How does a small protein grip a site that mixes greasy side chains, opposing charges and backbone groups available for hydrogen bonding? That is the problem posed by our target, mycothiol acetyltransferase. Burying hydrophobic surface generally pays, but any polar group buried with it needs a partner to replace water.

Here is the target: MDLTIRVAEPAEYAVLGEIVAEAYLGDGLLDGPQDPYLVKLRAVEQRAAEAEVLVALDADGAVLGGVTYAAPGTPWRDIAGPDEAEFRMLAVARAGRGRGVGEALVRACVERARSTKGVRALVLSTQPGMLPAHRIYRRLGFLRTPERDWEPVPGLRLMTFRLPLEAVS

And here is our starting minibinder, 69 residues long: MTFEELLEKVLEEGDYPEPSKRFLRRQADFFREWARARGADPLGPEEFKRVLEEFEEFIRRNPNLFFLL

In silico complex, binder last:
Amino acid sequence: MDLTIRVAEPAEYAVLGEIVAEAYLGDGLLDGPQDPYLVKLRAVEQRAAEAEVLVALDADGAVLGGVTYAAPGTPWRDIAGPDEAEFRMLAVARAGRGRGVGEALVRACVERARSTKGVRALVLSTQPGMLPAHRIYRRLGFLRTPERDWEPVPGLRLMTFRLPLEAVS
Amino acid sequence: MTFEELLEKVLEEGDYPEPSKRFLRRQADFFREWARARGADPLGPEEFKRVLEEFEEFIRRNPNLFFLL
Repeated sequence: MDLTIRVAEPAEYAVLGEIVAEAYLGDGLLDGPQDPYLVKLRAVEQRAAEAEVLVALDADGAVLGGVTYAAPGTPWRDIAGPDEAEFRMLAVARAGRGRGVGEALVRACVERARSTKGVRALVLSTQPGMLPAHRIYRRLGFLRTPERDWEPVPGLRLMTFRLPLEAVS
Repeated sequence: MTFEELLEKVLEEGDYPEPSKRFLRRQADFFREWARARGADPLGPEEFKRVLEEFEEFIRRNPNLFFLL
């Protein structure tokens, strides 16, 4: 595997923001001060200051994707309880698709959670239509937690998953 | 009242579950700039609530901006 996963450097924040912006350029998000590219760039800086933003790089140093890992108690959690870590904002660039980048990023979050003191599980929320991502989560041992499903805004439902991290001896 | 104070008031007075309130609080900076770009400068809770409902519709139409990166 010639893929590197590590904490993002500030020079990489722009490319991470571009991955999101390129996915949604047709949504009218480029008008004036609400230009979503600029706002998403600032959000990456804030996430990196308040959580851990991980990047996936190929052997040539090209950014192929990223994910935000939130330890317990950080402001970047949606559903995590006091002894749970959460990851969010998993994104894979077009150039990284079909190469195992998404799974590598999720595995890195699992390893982060295992090394974070007091963490008993890793959780996430995802859209119902993200079927390839759901397969990754199930393959890695995440379990559905339908009782925790939630709507960030009315009419937009997110599905939740949880990976217990306490080892069975 | 500041934008953040109005947001908090409307969220606490509404029927939002706690994860939804956390999510919306996290969007406050983006929401403020989004609202300003649309010419909205709400001074009270009723006008703020209407602007927030428009923002929620924006989120529903653009979910990947909020849940992929």

All structures and binding outcomes here are computed, not measured. Each candidate is compared with the parent, the best design so far. Substitutions are always in the binder, and the partners they touch belong to the target.

## Candidate 1

So, Leu68→Ala/Leu69→Ala versus the parent: they are predicted to bind about the same. Both leucines, at the tip of the binder's tail, only graze the target. Ala68 rests against Tyr24 and Met89, while Ala69 meets Leu90 and hydrogen-bonds through its backbone to Thr126. The leucines seem dispensable, but we keep the parent.

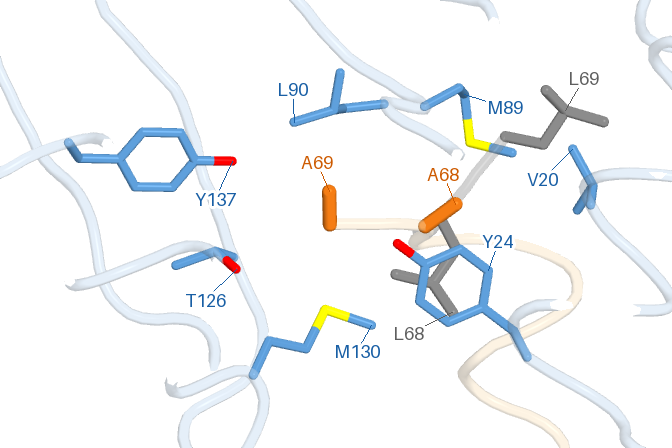
Leu68→Ala/Leu69→Ala, with the old binder laid onto the new pose, old side chains gray, new ones orange, and target residues including Tyr24, Met89 and Thr126 blue. Here and below, any dashes link polar atoms that lie close in one sampled model; a bond that most other predictions lack is treated as absent in the text.

## Candidate 2

Arg22→Ala/Asp29→Asn/Arg36→Met/Asn64→Met, placed in the parent, shifts predicted binding unfavorably. Arg22, on helix 2, loses its hydrogen bond to the backbone of target Asp78. In the tail, Met64 trades a hydrogen bond to Gln127 for contact with Met130. Either loss could matter, whereas positions 29 and 36 have little contact to lose.

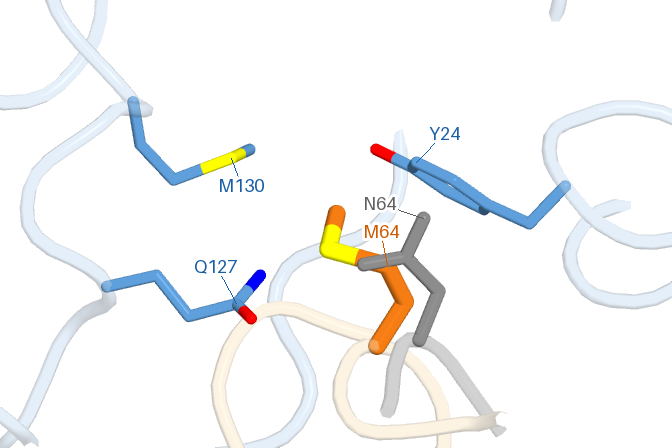
Asn64→Met beside target Tyr24, Gln127 and Met130.

## Candidate 3

With Arg26→Ile/Ile59→Thr in place, the target is expected to be engaged far worse than by the parent. No reliable pose emerges. In the parent, Arg26 on helix 2 forms a salt bridge with Asp78, lies against Trp76 and hydrogen-bonds to the backbones of Pro75 and Arg77. Isoleucine cannot supply that polar network, a likely cause, although Ile59, which touches target Val153, changes too.

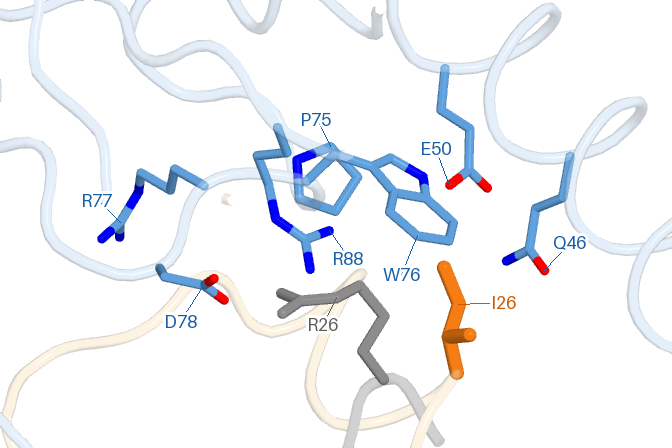
Arg26→Ile, laid onto the parent's pose, near target Trp76, Arg77 and Asp78.

## Candidate 4

Ser20→Asn/Leu68→Ile versus the parent: modelled binding is about equal. On helix 2, Asn20 keeps serine's hydrogen bond to the Glu151 backbone and adds one to Pro152, while Ile68 stays loosely engaged. Binder Arg60 and Leu65 lose hydrogen bonds, so gains and losses may cancel.

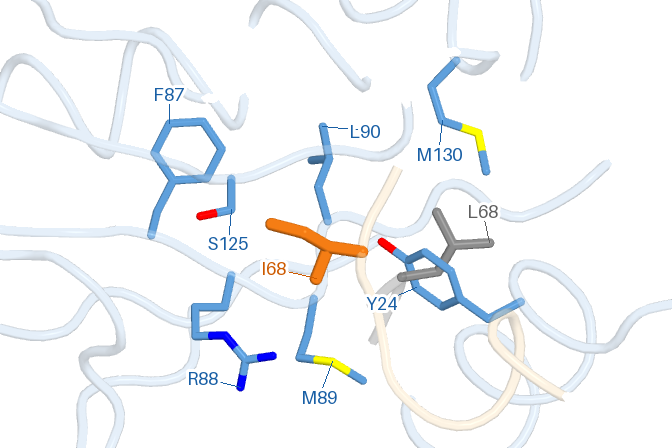
Leu68→Ile near target Met89 and Leu90.

## Candidate 5

Introducing Phe30→Tyr/Glu33→Lys/Pro63→Asp/Leu69→Ile shifts predicted binding sharply for the worse. In the parent, Phe30 touches Val39, and Pro63 sits against Gln127 and Leu156; the other two are peripheral. Making those packing residues more polar may hurt, but without a trustworthy pose we cannot assign blame.

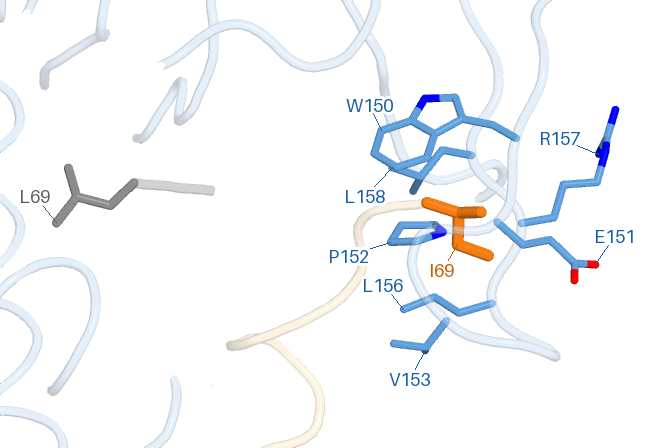
Leu69→Ile, laid onto the parent's pose, with target Trp150, Pro152 and Leu156.

## Candidate 6

With Pro19→Arg/Arg60→His/Phe66→Tyr/Leu69→Val, computed engagement is far worse than the parent's. Tyr66 actually gains extensive packing and a hydrogen bond to Asp78, His60 bonds to the Gly155 backbone instead of Pro154, and Val69 stays loose. But Arg19 brings positive charge close to target Arg148, and the whole binder moves. Repulsion and displacement may outweigh the new contacts.

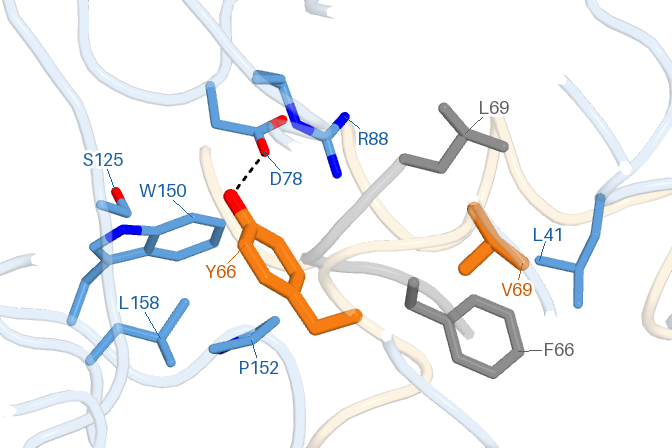
Phe66→Tyr/Leu69→Val among target Asp78, Arg88 and Trp150.

## Candidate 7

Now Glu56→Ile/Leu65→Trp versus the parent: the candidate is predicted to bind more weakly. On helix 3, Ile56 still touches Val153. Trp65 spreads from Tyr24 onto Leu25, Pro36 and Lys40, and its backbone hydrogen bond switches from Lys40 to Tyr24. These contacts do not explain the decline.

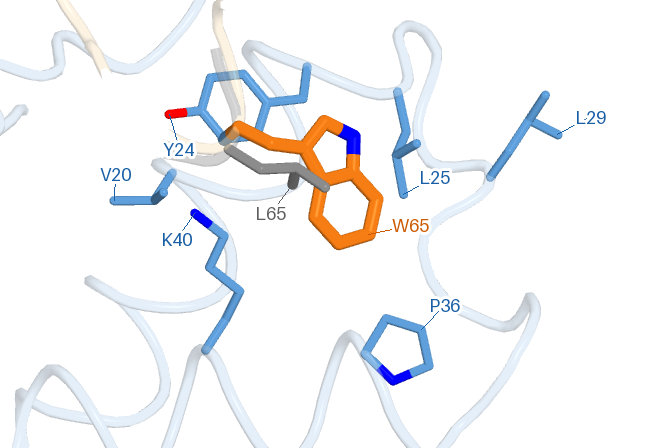
Leu65→Trp with target Tyr24, Leu25, Pro36 and Lys40.

## Candidate 8

Pro19→Leu/Asp29→Glu, placed in the parent, shifts predicted binding favorably. Both sit on helix 2. Where proline touches only Trp150, Leu19 also reaches Ile79, while Glu29, like the aspartate, merely brushes Gln46. Better hydrophobic coverage is a plausible reason, though neither substitution is tested alone. Both go forward in the new parent.

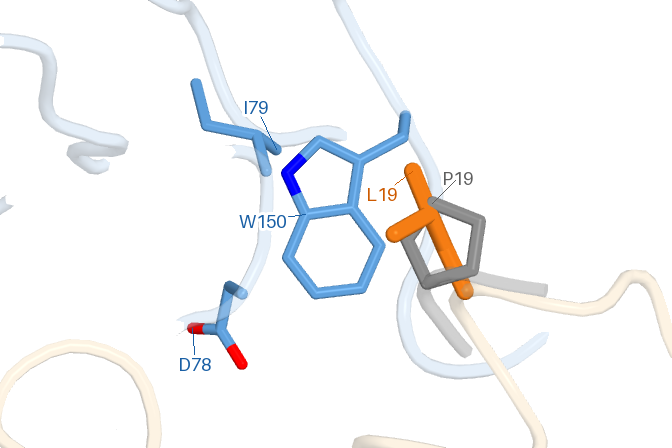
Pro19→Leu beside target Asp78, Ile79 and Trp150.

## Candidate 9

With Phe23→Val/Ala37→Ile in place, the modelled target is engaged far worse. Phe23, on helix 2, covers both Trp150 and Pro152; valine retains only Trp150. Ile37 presses on Pro36, the binder shifts, and its Arg26 loses contact with Trp76. Shrinking one side chain while enlarging another may unseat the helix.

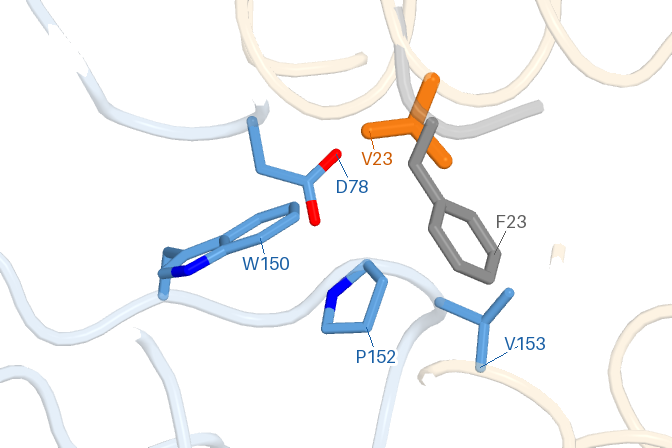
Phe23→Val near target Trp150, Pro152 and Val153.

## Candidate 10

Pro63→Arg/Asn64→Lys versus the parent: weaker predicted binding. Arg63 preserves proline's packing and adds a backbone hydrogen bond to Gln127, while Lys64 gives up asparagine's bond to that residue and leans on Tyr24. Proline restricts backbone motion, so a floppier tail might contribute.

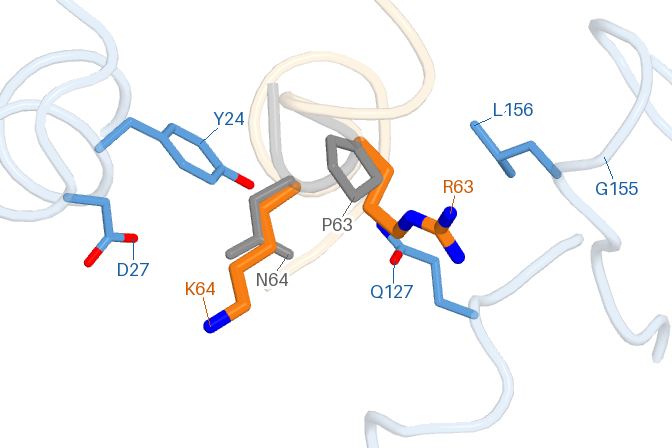
Pro63→Arg/Asn64→Lys with target Tyr24, Gln127 and Leu156.

## Candidate 11

Glu56→Tyr/Phe58→Ser, on helix 3, moves computed binding unfavorably. Tyr56 adds Pro154 to the existing Val153 contact, but the pose changes, separating binder Arg26 from Trp76 and binder Pro63 from Gln127. Position 58 has no lasting target contact either way, so its phenylalanine may instead support the binder's own fold.

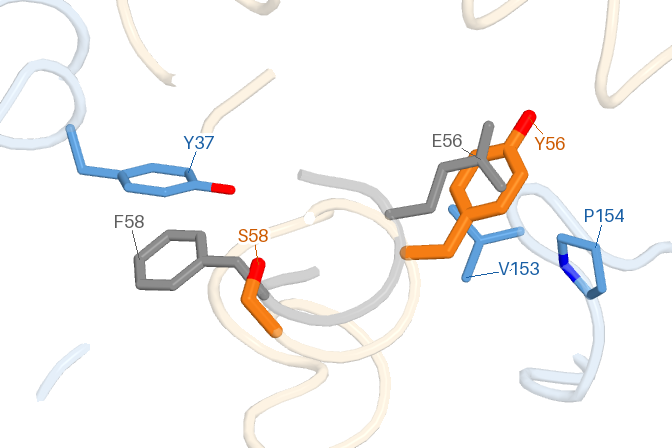
Glu56→Tyr/Phe58→Ser with target Tyr37, Val153 and Pro154.

## Candidate 12

With Leu65→Ala/Leu69→Ala, the target is predicted to be engaged about as well as by the parent. Two loosely placed leucines give way to alanines whose backbones form hydrogen bonds, Ala65 to Tyr24 and Lys40, and Ala69 to Thr126. Again, trimming the tail adds bonds without a clear advantage, and the parent stays.

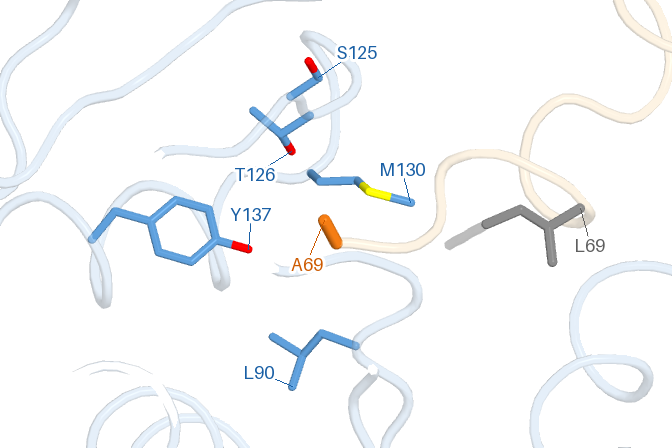
Leu69→Ala near target Leu90 and Thr126, with the old binder laid onto the new pose.

## Candidate 13

So, Phe23→Ile/Asn62→His versus the parent: predicted binding is far weaker. The binder cannot be placed with confidence. In the parent, Asn62 only skims Tyr24, whereas Phe23 lies on Trp150 and Pro152. Together with the valine result, this suggests that branched aliphatic side chains replace that ring poorly, though neither is tested alone.

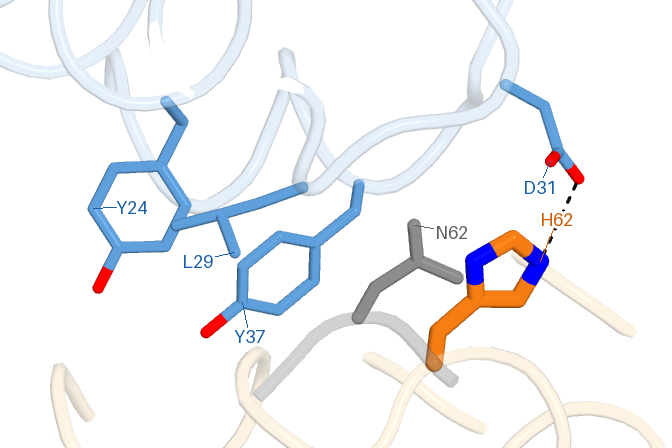
Asn62→His near target Tyr24, Leu29 and Asp31.

## Candidate 14

Phe30→Leu/Leu69→Glu, put into the parent, shifts modelled binding unfavorably. Leu30 touches Val39 instead of phenylalanine's partner Lys40, and Glu69 settles against Met130 and Ala133. A carboxylate without a salt bridge may be costly among such nonpolar neighbors, and losing the ring may also count.

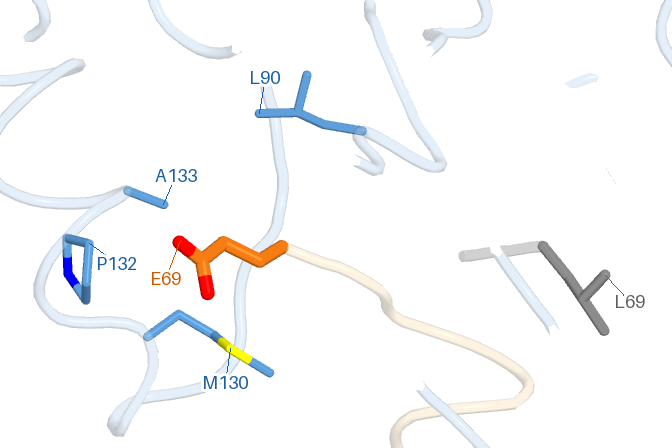
Leu69→Glu near target Met130 and Ala133, with the old binder laid onto the new pose.

## Candidate 15

With Leu19→Ser/Glu33→Asp/Leu65→Ala/Leu69→Ile, expected engagement is far worse than the parent's. There is no dependable pose to inspect. Of the replaced residues, only Leu19 is firmly packed, against Ile79 and Trp150, so putting a small polar serine there is a reasonable suspect.

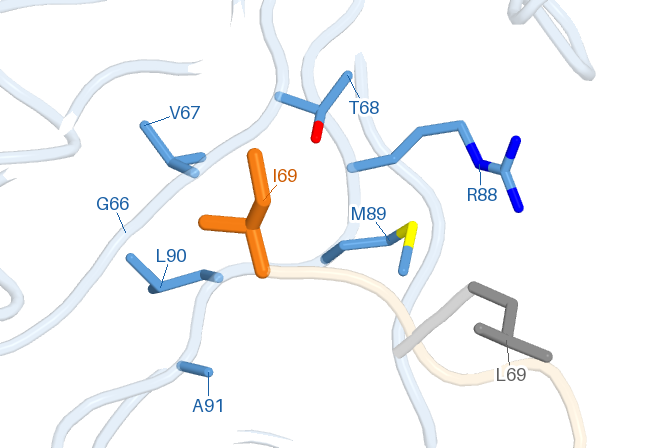
Leu69→Ile, laid onto the parent's pose, near target Arg88, Met89 and Leu90.

## Candidate 16

Arg26→Trp/Glu29→Trp versus the parent: the candidate is computed to bind far more weakly. Again, no convincing pose appears. Glu29 has little contact to lose, but tryptophan cannot reproduce Arg26's salt bridge to Asp78. As with isoleucine, hydrophobic bulk seems a poor exchange for that polar network.

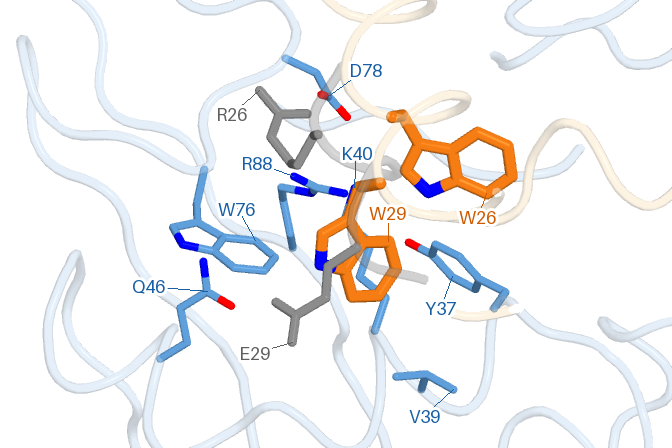
Arg26→Trp/Glu29→Trp, laid onto the parent's pose, with target Gln46, Trp76 and Asp78.

## Candidate 17

Gln27→Asn/Leu69→Asn, placed in the parent, shifts predicted binding favorably. Position 27 makes no lasting contact before or after. But where Leu69 only grazes the target, Asn69 hydrogen-bonds to the backbones of Phe87, Met89, Leu90 and Ser125, while its own backbone bonds to Thr126 and Tyr137. Binder Phe66 and Leu68 gain backbone bonds too. An amide both donates and accepts hydrogen bonds, which probably suits this backbone-lined pocket, though the two substitutions are not separated. Both enter the new parent.

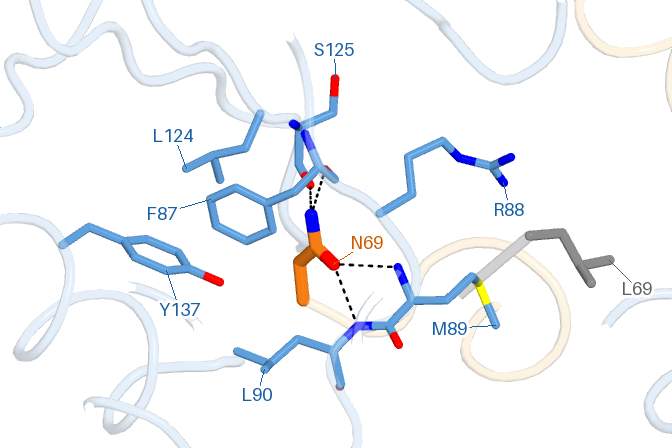
Leu69→Asn among target Phe87, Met89, Leu90 and Ser125, with the old binder laid onto the new pose.

## Candidate 18

With Ile59→Val/Leu68→Phe, modelled engagement roughly matches the parent's. Val59 keeps the Val153 contact. Phe68 exchanges some of leucine's neighbors for Tyr24 but retains Val20, Met89 and the backbone bond to Leu90. Both positions appear to tolerate a hydrophobic swap, and we keep the parent.

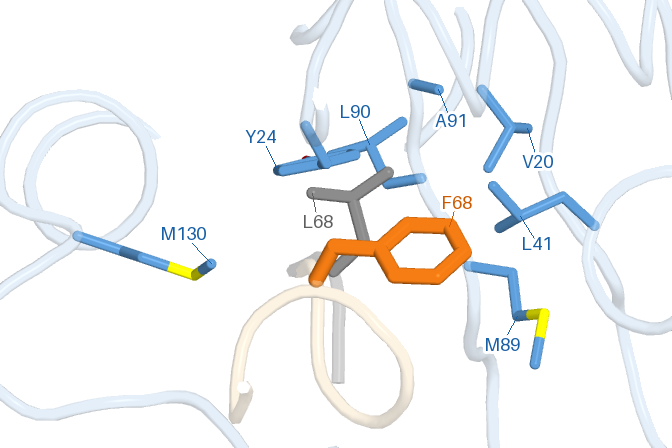
Leu68→Phe with target Val20, Tyr24, Met89 and Leu90.

## Candidate 19

Glu33→Ala/Ala37→Met/Ile59→Val/Asn64→Gln versus the parent: the candidate is predicted to bind more tightly. On helix 2, Ala33 gives up a salt bridge with Arg42 and sits against Asp35 and Pro36, while Met37 reaches Leu29 and Pro36 instead of Gln34. Val59 still touches Val153, and Gln64 loses asparagine's hydrogen bond to Gln127. Added nonpolar packing may outweigh the lost polar contacts, but the credit belongs to the set, and all four go forward.

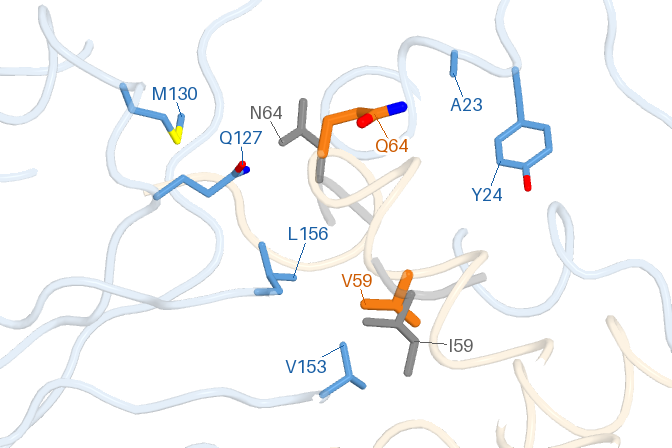
Ile59→Val/Asn64→Gln with target Tyr24, Gln127 and Val153.

## The resulting design

Candidate 19 is the overall best, predicted to bind far better than the start. It carries Pro19→Leu/Gln27→Asn/Asp29→Glu/Glu33→Ala/Ala37→Met/Ile59→Val/Asn64→Gln/Leu69→Asn.

Here is its sequence: MTFEELLEKVLEEGDYPELSKRFLRRNAEFFRAWARMRGADPLGPEEFKRVLEEFEEFVRRNPQLFFLN

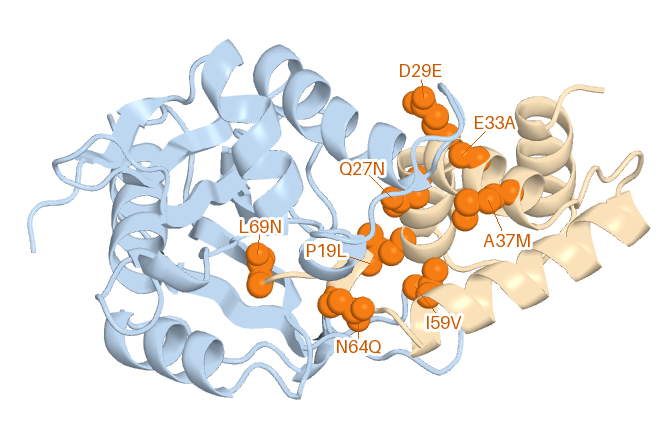
The final complex, with the target pale blue, the binder pale orange, and side chains that differ from the start as orange spheres.

So what does this target want? Along binder helix 2, the predictions favor arginine at 26 for target Asp78 and the nearby backbone, with binder Arg22 alongside. They favor leucine at 19 and phenylalanine at 23 for the target's hydrophobic Trp150, Pro152 and Val153. Farther along, binder Phe30, Ala33 and Met37 gather around target Pro36, while binder Glu29 pairs with target Arg42.

In the binder's tail, they favor a small neutral amide at 69 to meet the target's backbone, with Pro63 and Phe67 kept against target Leu156. Positions 59 and 68 accept more than one hydrophobic side chain.

The predictions disfavor designs that replace binder Arg26 with a hydrophobic residue, strip the ring from 23, put arginine or serine at 19, or put an acid at 69. Each of those lessons is inferred from combined substitutions. And they give no automatic reward for extra contacts, especially when the binder shifts out of its pose.